User: The target is the antitoxin component of a toxin-antitoxin system, TIGR02293 family, from Pseudomonas.
Target sequence: MSSSRQAQQFCSDSSSPLEALLNGREAASGSYSVYKLVESLTFDDLARMARAADESRESQMVAAVLGVSPSTVRRRFKHPGKLLNPDQGGRALRFSQVLTKAQDILGDRLTASRWFFEPAIGLGGEAPARLLLNPFGYELVVDLMTRIEYGVYH
Starting minibinder, the first reference: NDDDDIDWTEEKIRKMLYNNEQKYYLLHRLRKKIKKSGGKDGDKKYKALLKLFDENPEEAVKEIKKALQ

Predicted starting complex, target first:
Amino acid sequence: MSSSRQAQQFCSDSSSPLEALLNGREAASGSYSVYKLVESLTFDDLARMARAADESRESQMVAAVLGVSPSTVRRRFKHPGKLLNPDQGGRALRFSQVLTKAQDILGDRLTASRWFFEPAIGLGGEAPARLLLNPFGYELVVDLMTRIEYGVYH
Amino acid sequence: NDDDDIDWTEEKIRKMLYNNEQKYYLLHRLRKKIKKSGGKDGDKKYKALLKLFDENPEEAVKEIKKALQ
Repeated sequence: MSSSRQAQQFCSDSSSPLEALLNGREAASGSYSVYKLVESLTFDDLARMARAADESRESQMVAAVLGVSPSTVRRRFKHPGKLLNPDQGGRALRFSQVLTKAQDILGDRLTASRWFFEPAIGLGGEAPARLLLNPFGYELVVDLMTRIEYGVYH
Repeated sequence: NDDDDIDWTEEKIRKMLYNNEQKYYLLHRLRKKIKKSGGKDGDKKYKALLKLFDENPEEAVKEIKKALQ
């Protein structure tokens, strides 16, 4: 009987932001499944997603999703198992999806993070992170990513 | 929609790198080109160019031009 394979454990920080948020949950594929997923997300899920995106901006990202100041973020980490409210959970999911796609398109975690927080002329001078706080802004950010990935530039 | 027809001059590359919107389009195209030609070393070369742009933008323009050709 051969010995068990030693699985080489990669650092958890190499996970995509979406994978980090989901923490082994299956990706939702329907409206009700997405609804149930969003209602299950915790502060710890959010922090893990933010670290996977960019450790140096973790507090900024968590604060944006929670709708609180960065100083308030430290108090909230006292209760990592607490559920996000539905608006916070939706924002966490949108952030994770956009950041994961941006990492795929741009090929670099920190480049994607800089893009995410950098004002864009194509977004009227707002950063992707700012627009993702609003469902209509999400559509605009997705359109920008589509132009980066598939657009023709002269 | 093949970018092979684009004349990648240093001036065009420089203009795109200093435009926050066009920069990311250029980086995406650069990464695709390098992966197409570079195999396992493609990701390392691409990330080296990103680092070079942070450290010496004008030298990065020259190296990006070479990579796009």
Structures and outcomes alike are in silico: they come from a model's scoring of the interface, not from measurements. The first variant is p.Lys40Glu. Lys40 sits in a binder loop and has no steady contact with the target. What does reversing its charge do?

Expert: Predicted affinity is essentially unchanged, so the starting design stays the reference. Glu40 finds no target contact either, which probably explains the indifference. Elsewhere, the binder's Lys12 loses its hydrogen bond to the backbone of target His154, with no visible cost in the prediction.

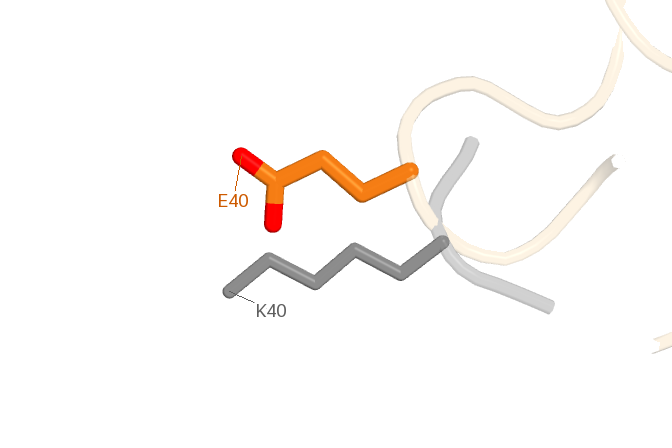
Close-up of p.Lys40Glu, with the old side chain in gray and the new one in orange; no target residue (blue) is close enough to be drawn. These views use one predicted model apiece and draw its polar contacts as dashes; only those that persist from model to model count as bonds in the text.

User: Next is p.Tyr46Phe, in the binder's third helix. Tyr46 hydrogen-bonds to the backbone of target Leu106 and lies against Leu106 and Gly107. The mutation keeps the ring and removes only the hydroxyl. Does that matter?

Expert: A great deal, by the model: the variant is far less likely to bind, and the reference stands. The model no longer places the binder with confidence, so there are no new contacts to read. Since Phe is still aromatic, the likely culprit is the lost hydroxyl, and with it the hydrogen bond to Leu106.

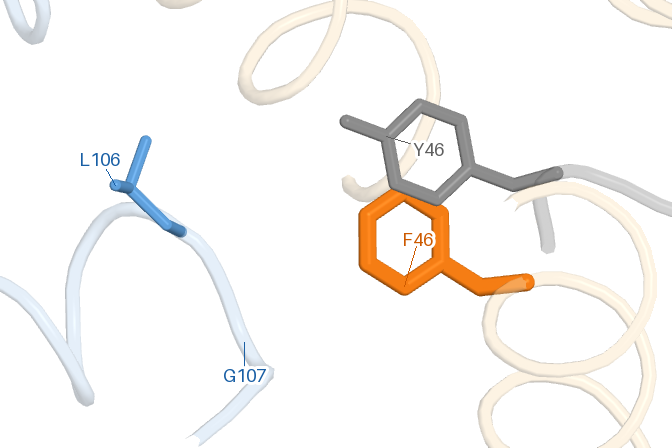
Close-up of p.Tyr46Phe, with target residues Leu106 and Gly107.

User: What about the same swap at another tyrosine, p.Tyr25Phe? Tyr25, in helix 2, hydrogen-bonds to the backbone of target Gly151 and Tyr153 and packs against Gly151, Val152 and Tyr153.

Expert: This one comes out level with the reference, which is kept. Phe25 makes only slight contact with target Arg147, Ile148 and Tyr153, and Lys12 again loses its bond to the His154 backbone. The hydroxyl at position 25 seems to contribute little to the prediction, unlike the one at 46.

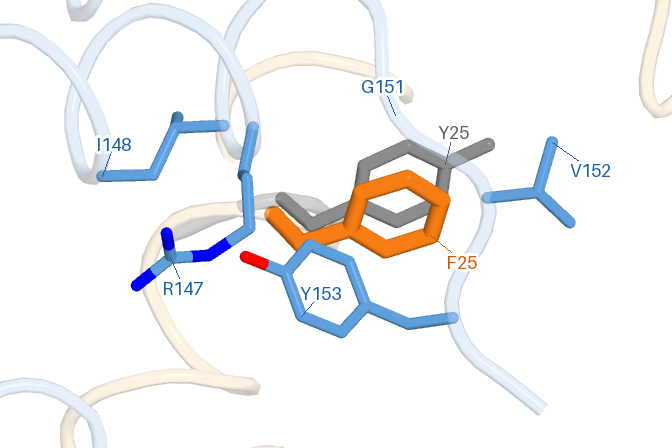
Close-up of p.Tyr25Phe, with target residues Arg147, Ile148, Gly151, Val152 and Tyr153.

User: Then p.Tyr25Gly/p.Lys32Glu/p.Gly42Ser, which removes the Tyr25 side chain altogether. Lys32, in helix 2, and Gly42, in helix 3, have no steady target contact. How does the trio fare?

Expert: It is more likely to bind, by the model, and becomes the new reference. Gly25 just grazes target Ile148 and Tyr153, while Glu32 and Ser42 touch nothing steadily. The contacts don't explain the gain, and because the three mutations came together, none can be credited alone.

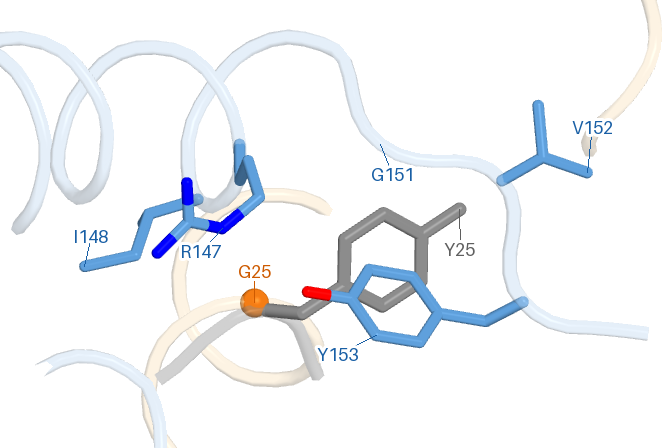
Close-up of p.Tyr25Gly, with target residues Arg147, Ile148, Gly151, Val152 and Tyr153.

User: On that background, p.Tyr46Arg. Tyr46 still hydrogen-bonds to the Leu106 backbone and packs on target Leu106 and Gly107. Can a long, positively charged side chain stand in?

Expert: The prediction says no: there is a large predicted loss, and the reference is unchanged. The binder has no confident placement. Arg can form hydrogen bonds but has no aromatic ring to lay against Leu106, so the ring probably matters as well as the hydroxyl.

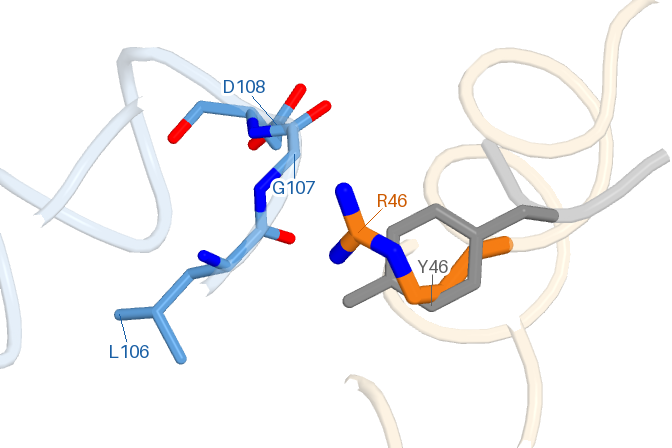
Close-up of p.Tyr46Arg, laid onto the earlier design's pose, with target residues Leu106, Gly107 and Asp108.

User: Now p.Asp2Val/p.Tyr24Asp/p.Arg29Leu. Asp2 is in a loop, away from the target. In helix 2, Tyr24 packs on target Leu106, Thr111, Trp115 and Ile148 and hydrogen-bonds to Glu118; Arg29 hydrogen-bonds to the Gly151 backbone and lies against Tyr153.

Expert: The variant falls far behind in the prediction and is not carried forward. No reliable pose remains. Asp24 would put a small negative charge among largely nonpolar residues and near the target's own Glu118, a plausible cause. Losing Arg29 could hurt too, and the trio cannot separate them.

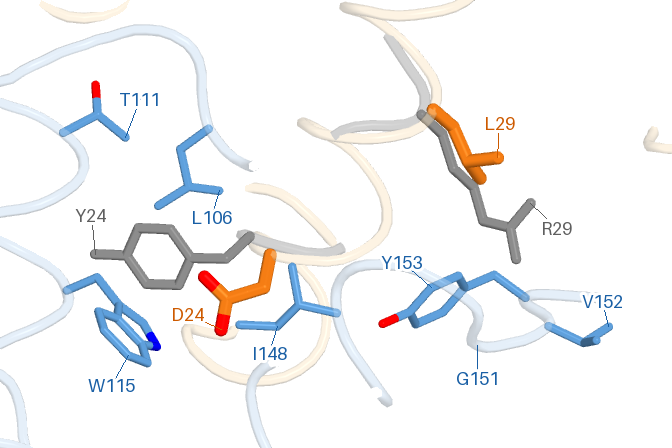
Close-up of p.Tyr24Asp and p.Arg29Leu, laid onto the earlier design's pose, with target residues Leu106, Thr111, Trp115, Ile148, Gly151, Val152 and Tyr153.

User: Next, p.Lys12Glu/p.Glu21Gln/p.Lys47Trp. Lys12, in helix 1, lightly touches target His154. Glu21, in a loop, hydrogen-bonds to the Gly122 backbone. Lys47, in helix 3, brushes Gly107 and Asp108.

Expert: Together they are predicted to impair binding severely, so the reference holds. The model offers no trustworthy interface to inspect. One possible factor is charge: the variant gives up a positive side chain near the target's Asp108. Which mutation does the damage remains open.

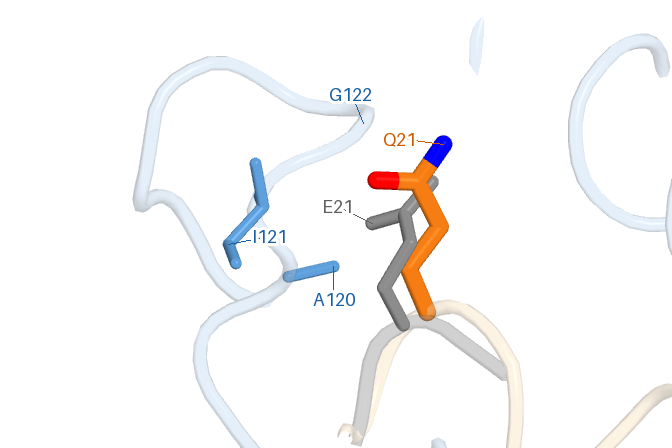
Close-up of p.Glu21Gln, with target residues Ala120, Ile121 and Gly122.

User: And p.Glu21Val/p.Leu27Asp/p.Arg31Lys? Glu21 has the Gly122 backbone bond. In helix 2, Leu27 lightly touches target Thr111, and Arg31 hydrogen-bonds to the Asp104 backbone and packs on Gly107.

Expert: Predicted affinity is much lower, and the reference stays put. Again the binder's position is uncertain. Val21 cannot make a side-chain hydrogen bond, which may contribute, but Asp27 and Lys31 are equally open to suspicion.

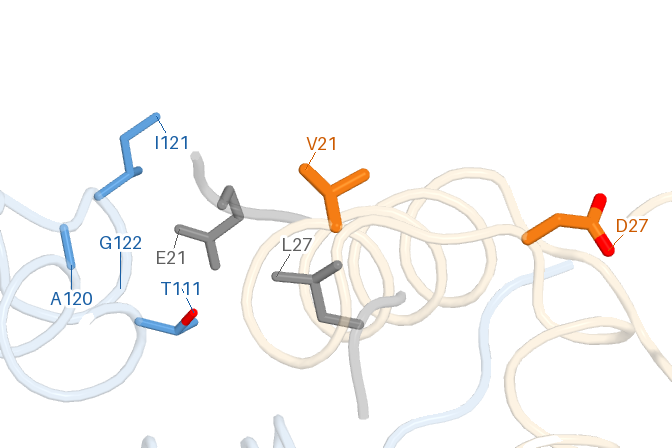
Close-up of p.Glu21Val and p.Leu27Asp, laid onto the earlier design's pose, with target residues Thr111, Ala120, Ile121 and Gly122.

User: Consider p.Lys12Leu/p.Asn20Ser/p.Arg29Tyr. Lys12 grazes target His154, the loop residue Asn20 grazes Glu118, and Arg29 has its Gly151 backbone bond and its packing on Tyr153.

Expert: Another large predicted loss, so this variant is dropped. Here the new contacts can be read: Leu12 and Tyr29 hold nothing steadily, Ser20 only skims target Glu118 and Pro119, and the binder's Tyr24 no longer packs on Ile148. The loss of Arg29's contacts is a likely contributor, though not an isolated one.

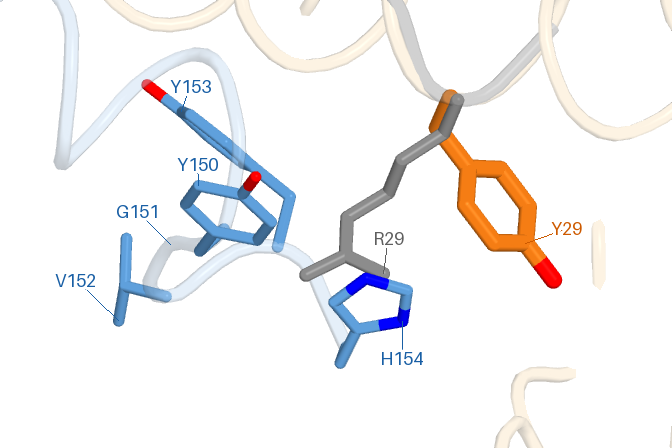
Close-up of p.Arg29Tyr, with target residues Tyr150, Gly151, Val152, Tyr153 and His154.

User: What if position 31 changes alone, as p.Arg31Tyr? That gives up Arg31's hydrogen bond to the Asp104 backbone and puts an aromatic ring beside Gly107.

Expert: The variant comes out ahead in the prediction and is the new reference. Tyr31 packs on target Leu106 as well as Gly107. An aromatic side chain probably suits nonpolar Leu106 better than a charged one, enough to offset the lost hydrogen bond.

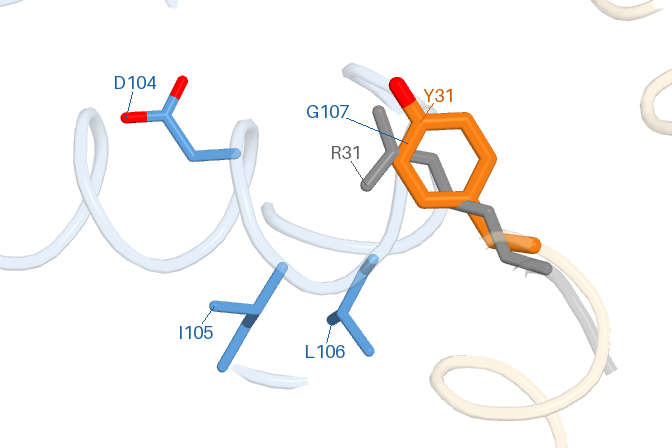
Close-up of p.Arg31Tyr, with target residues Asp104, Ile105, Leu106 and Gly107.

User: From there, p.Asn19Glu/p.Glu21Asp/p.Lys40Glu. Asn19 and Lys40 are loop residues without steady target contact. Glu21 now hydrogen-bonds to the backbone of target Ile121 and Gly122 and packs on Ile121.

Expert: The model makes it far less likely to bind, and the reference is retained. With no confident pose, the contacts give no explanation. p.Lys40Glu was neutral by itself on the starting design, which turns attention to the other two mutations or to the combination.

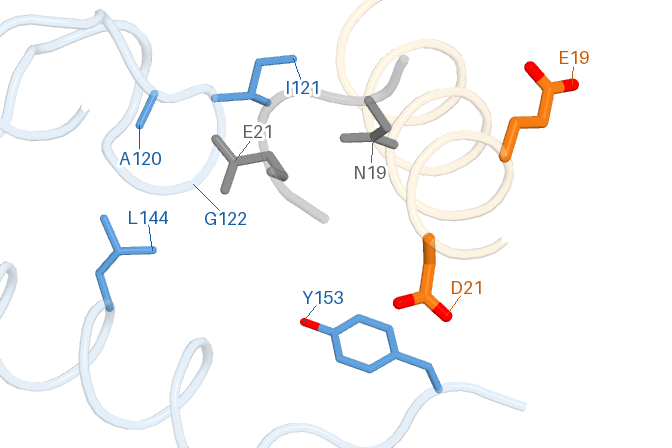
Close-up of p.Glu21Asp and p.Asn19Glu, laid onto the earlier design's pose, with target residues Ala120, Ile121, Gly122, Leu144 and Tyr153.

User: Back to position 46, with p.Tyr46Glu. Tyr46 keeps its backbone bond to Leu106 and its packing on target Leu106 and Gly107. Does a negative charge work there?

Expert: It is predicted to impair binding badly, and the reference remains. The binder loses its confident placement. Like Arg, Glu brings charge and no ring to a spot beside Leu106, which probably suits it poorly.

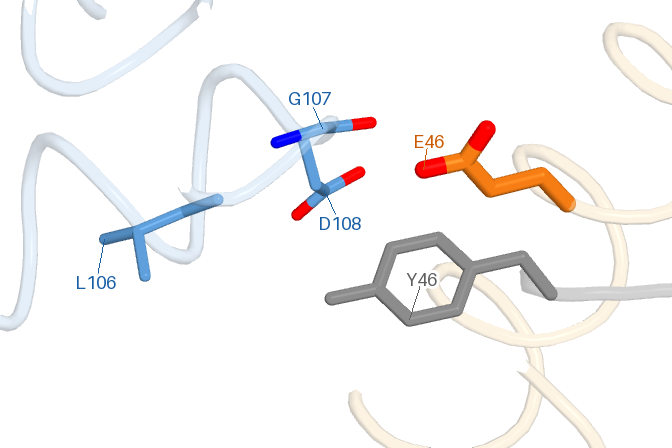
Close-up of p.Tyr46Glu, laid onto the earlier design's pose, with target residues Leu106, Gly107 and Asp108.

User: Does p.Lys40Glu alone behave differently on this newer reference? Lys40 still has no steady target contact.

Expert: No, the two are predicted to bind about equally well, and the reference is kept. Glu40 also stays clear of the target, so its charge probably has little to act on.

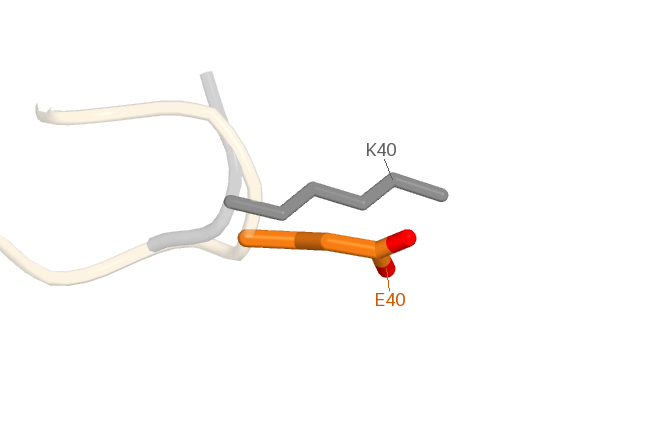
Close-up of p.Lys40Glu on the newer reference; no target residue is close enough to be drawn.

User: And p.Gly25Asp? Gly25 lightly touches target Ile148 and Tyr153.

Expert: A large predicted loss follows from this single mutation, and Gly25 stays in the reference. No dependable pose is left. Position 25 accepted Phe in place of Tyr without a predicted penalty, so size alone is an unlikely explanation; a negative charge close to Ile148 is the likelier problem.

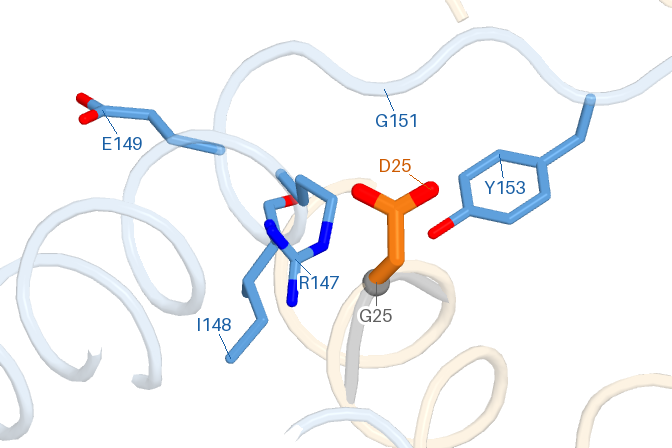
Close-up of p.Gly25Asp, laid onto the earlier design's pose, with target residues Arg147, Ile148, Glu149, Gly151 and Tyr153.

User: Then p.Asn1Ser, at the binder's first residue, which has no steady target contact.

Expert: The prediction barely distinguishes it from the reference, which is left as it was. Ser1 touches nothing steadily either, so a small polar swap here probably goes unnoticed.

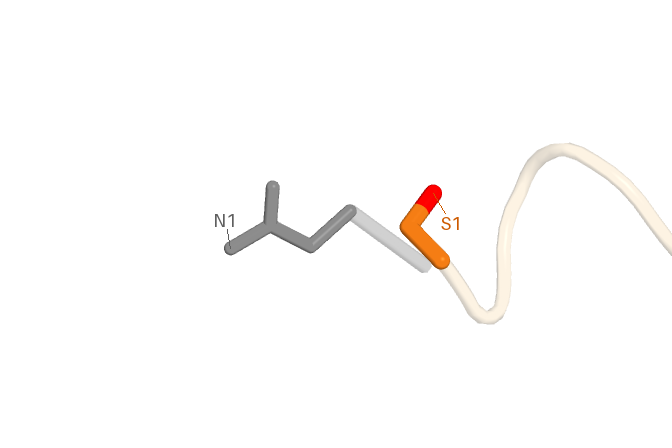
Close-up of p.Asn1Ser; no target residue is close enough to be drawn.

User: Next is p.Gln22Arg/p.Lys23Arg/p.Tyr31Ile, all in helix 2. Gln22 packs on target Tyr153, Lys23 lightly touches Glu118, and Tyr31 lies against Leu106 and Gly107.

Expert: The trio drops far behind in the prediction, leaving the reference in place. The modelled pose is not confident. Ile31 is nonpolar but lacks Tyr31's aromatic ring, a possible cause; the two new arginines cannot be ruled out.

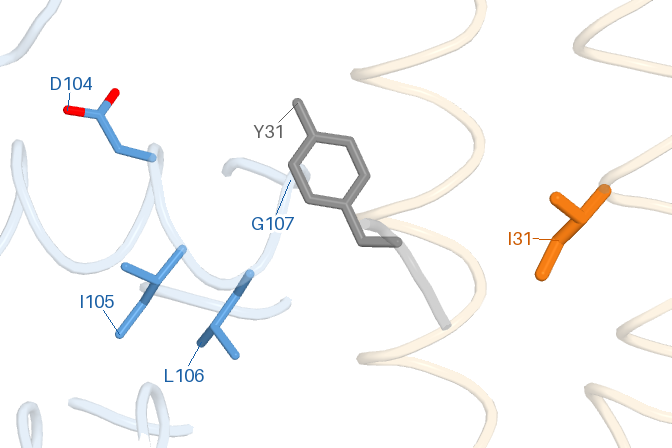
Close-up of p.Tyr31Ile, laid onto the earlier design's pose, with target residues Asp104, Ile105, Leu106 and Gly107.

User: What does p.Glu21Asp do without companions? Glu21 hydrogen-bonds to the Ile121 and Gly122 backbone and packs on Ile121.

Expert: Predicted affinity holds steady, and the reference does not change. Asp21 reproduces the same contacts, presumably because it keeps the acidic group. So neither p.Glu21Asp nor p.Lys40Glu is harmful alone, and the earlier failure of the trio more likely involves Asn19Glu or the combination.

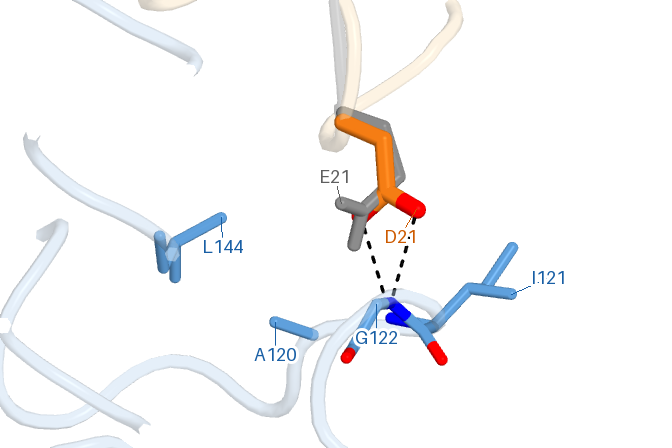
Close-up of p.Glu21Asp, with target residues Ala120, Ile121, Gly122 and Leu144.

User: Which design is best overall?

Expert: The one carrying p.Tyr25Gly/p.Lys32Glu/p.Gly42Ser and p.Arg31Tyr, with a large predicted gain over the starting design.
Final sequence: NDDDDIDWTEEKIRKMLYNNEQKYGLLHRLYEKIKKSGGKDSDKKYKALLKLFDENPEEAVKEIKKALQ

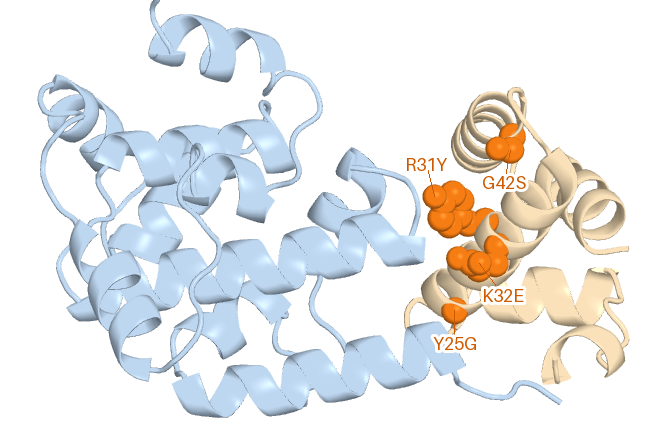
The whole final complex, with the target in pale blue, the binder in pale orange and the side chains that differ from the start as orange spheres.

User: So what does this target want from a binder?

Expert: The predictions favor, above all, tyrosine at 46. Phe, Arg and Glu each fail there alone, so both the ring and the hydroxyl appear to matter beside target Leu106. Tyrosine is also favored over arginine at 31, where it packs on the same leucine; Lys and Ile appeared there only within losing groups.

Tyr24 has the broadest contacts, spanning target Leu106, Thr111, Trp115 and Ile148 and reaching Glu118. An aromatic side chain with a polar end fits that setting, though only Asp was tried, in company. Position 21 favors an acidic residue facing the Ile121 and Gly122 backbone: Asp matches Glu, while Gln and Val remain unresolved.

Positive charge looks sensible at 29, near the Ile148 and Gly151 backbone and Tyr153; at 12, by the His154 backbone; and at 47, which pairs with Asp108 in the final model. Their replacements all sat in losing groups, so this support is indirect. Met16, His28 and Leu50 also line the interface but were never varied.

Position 25 tolerates Phe, and Gly belongs to a winning trio, but Asp is best avoided. Positions 1 and 40, clear of the target, accept the changes tried. More broadly, the predictions advise against placing negative charge beside Leu106 or Ile148, and against giving up the tyrosine at 46.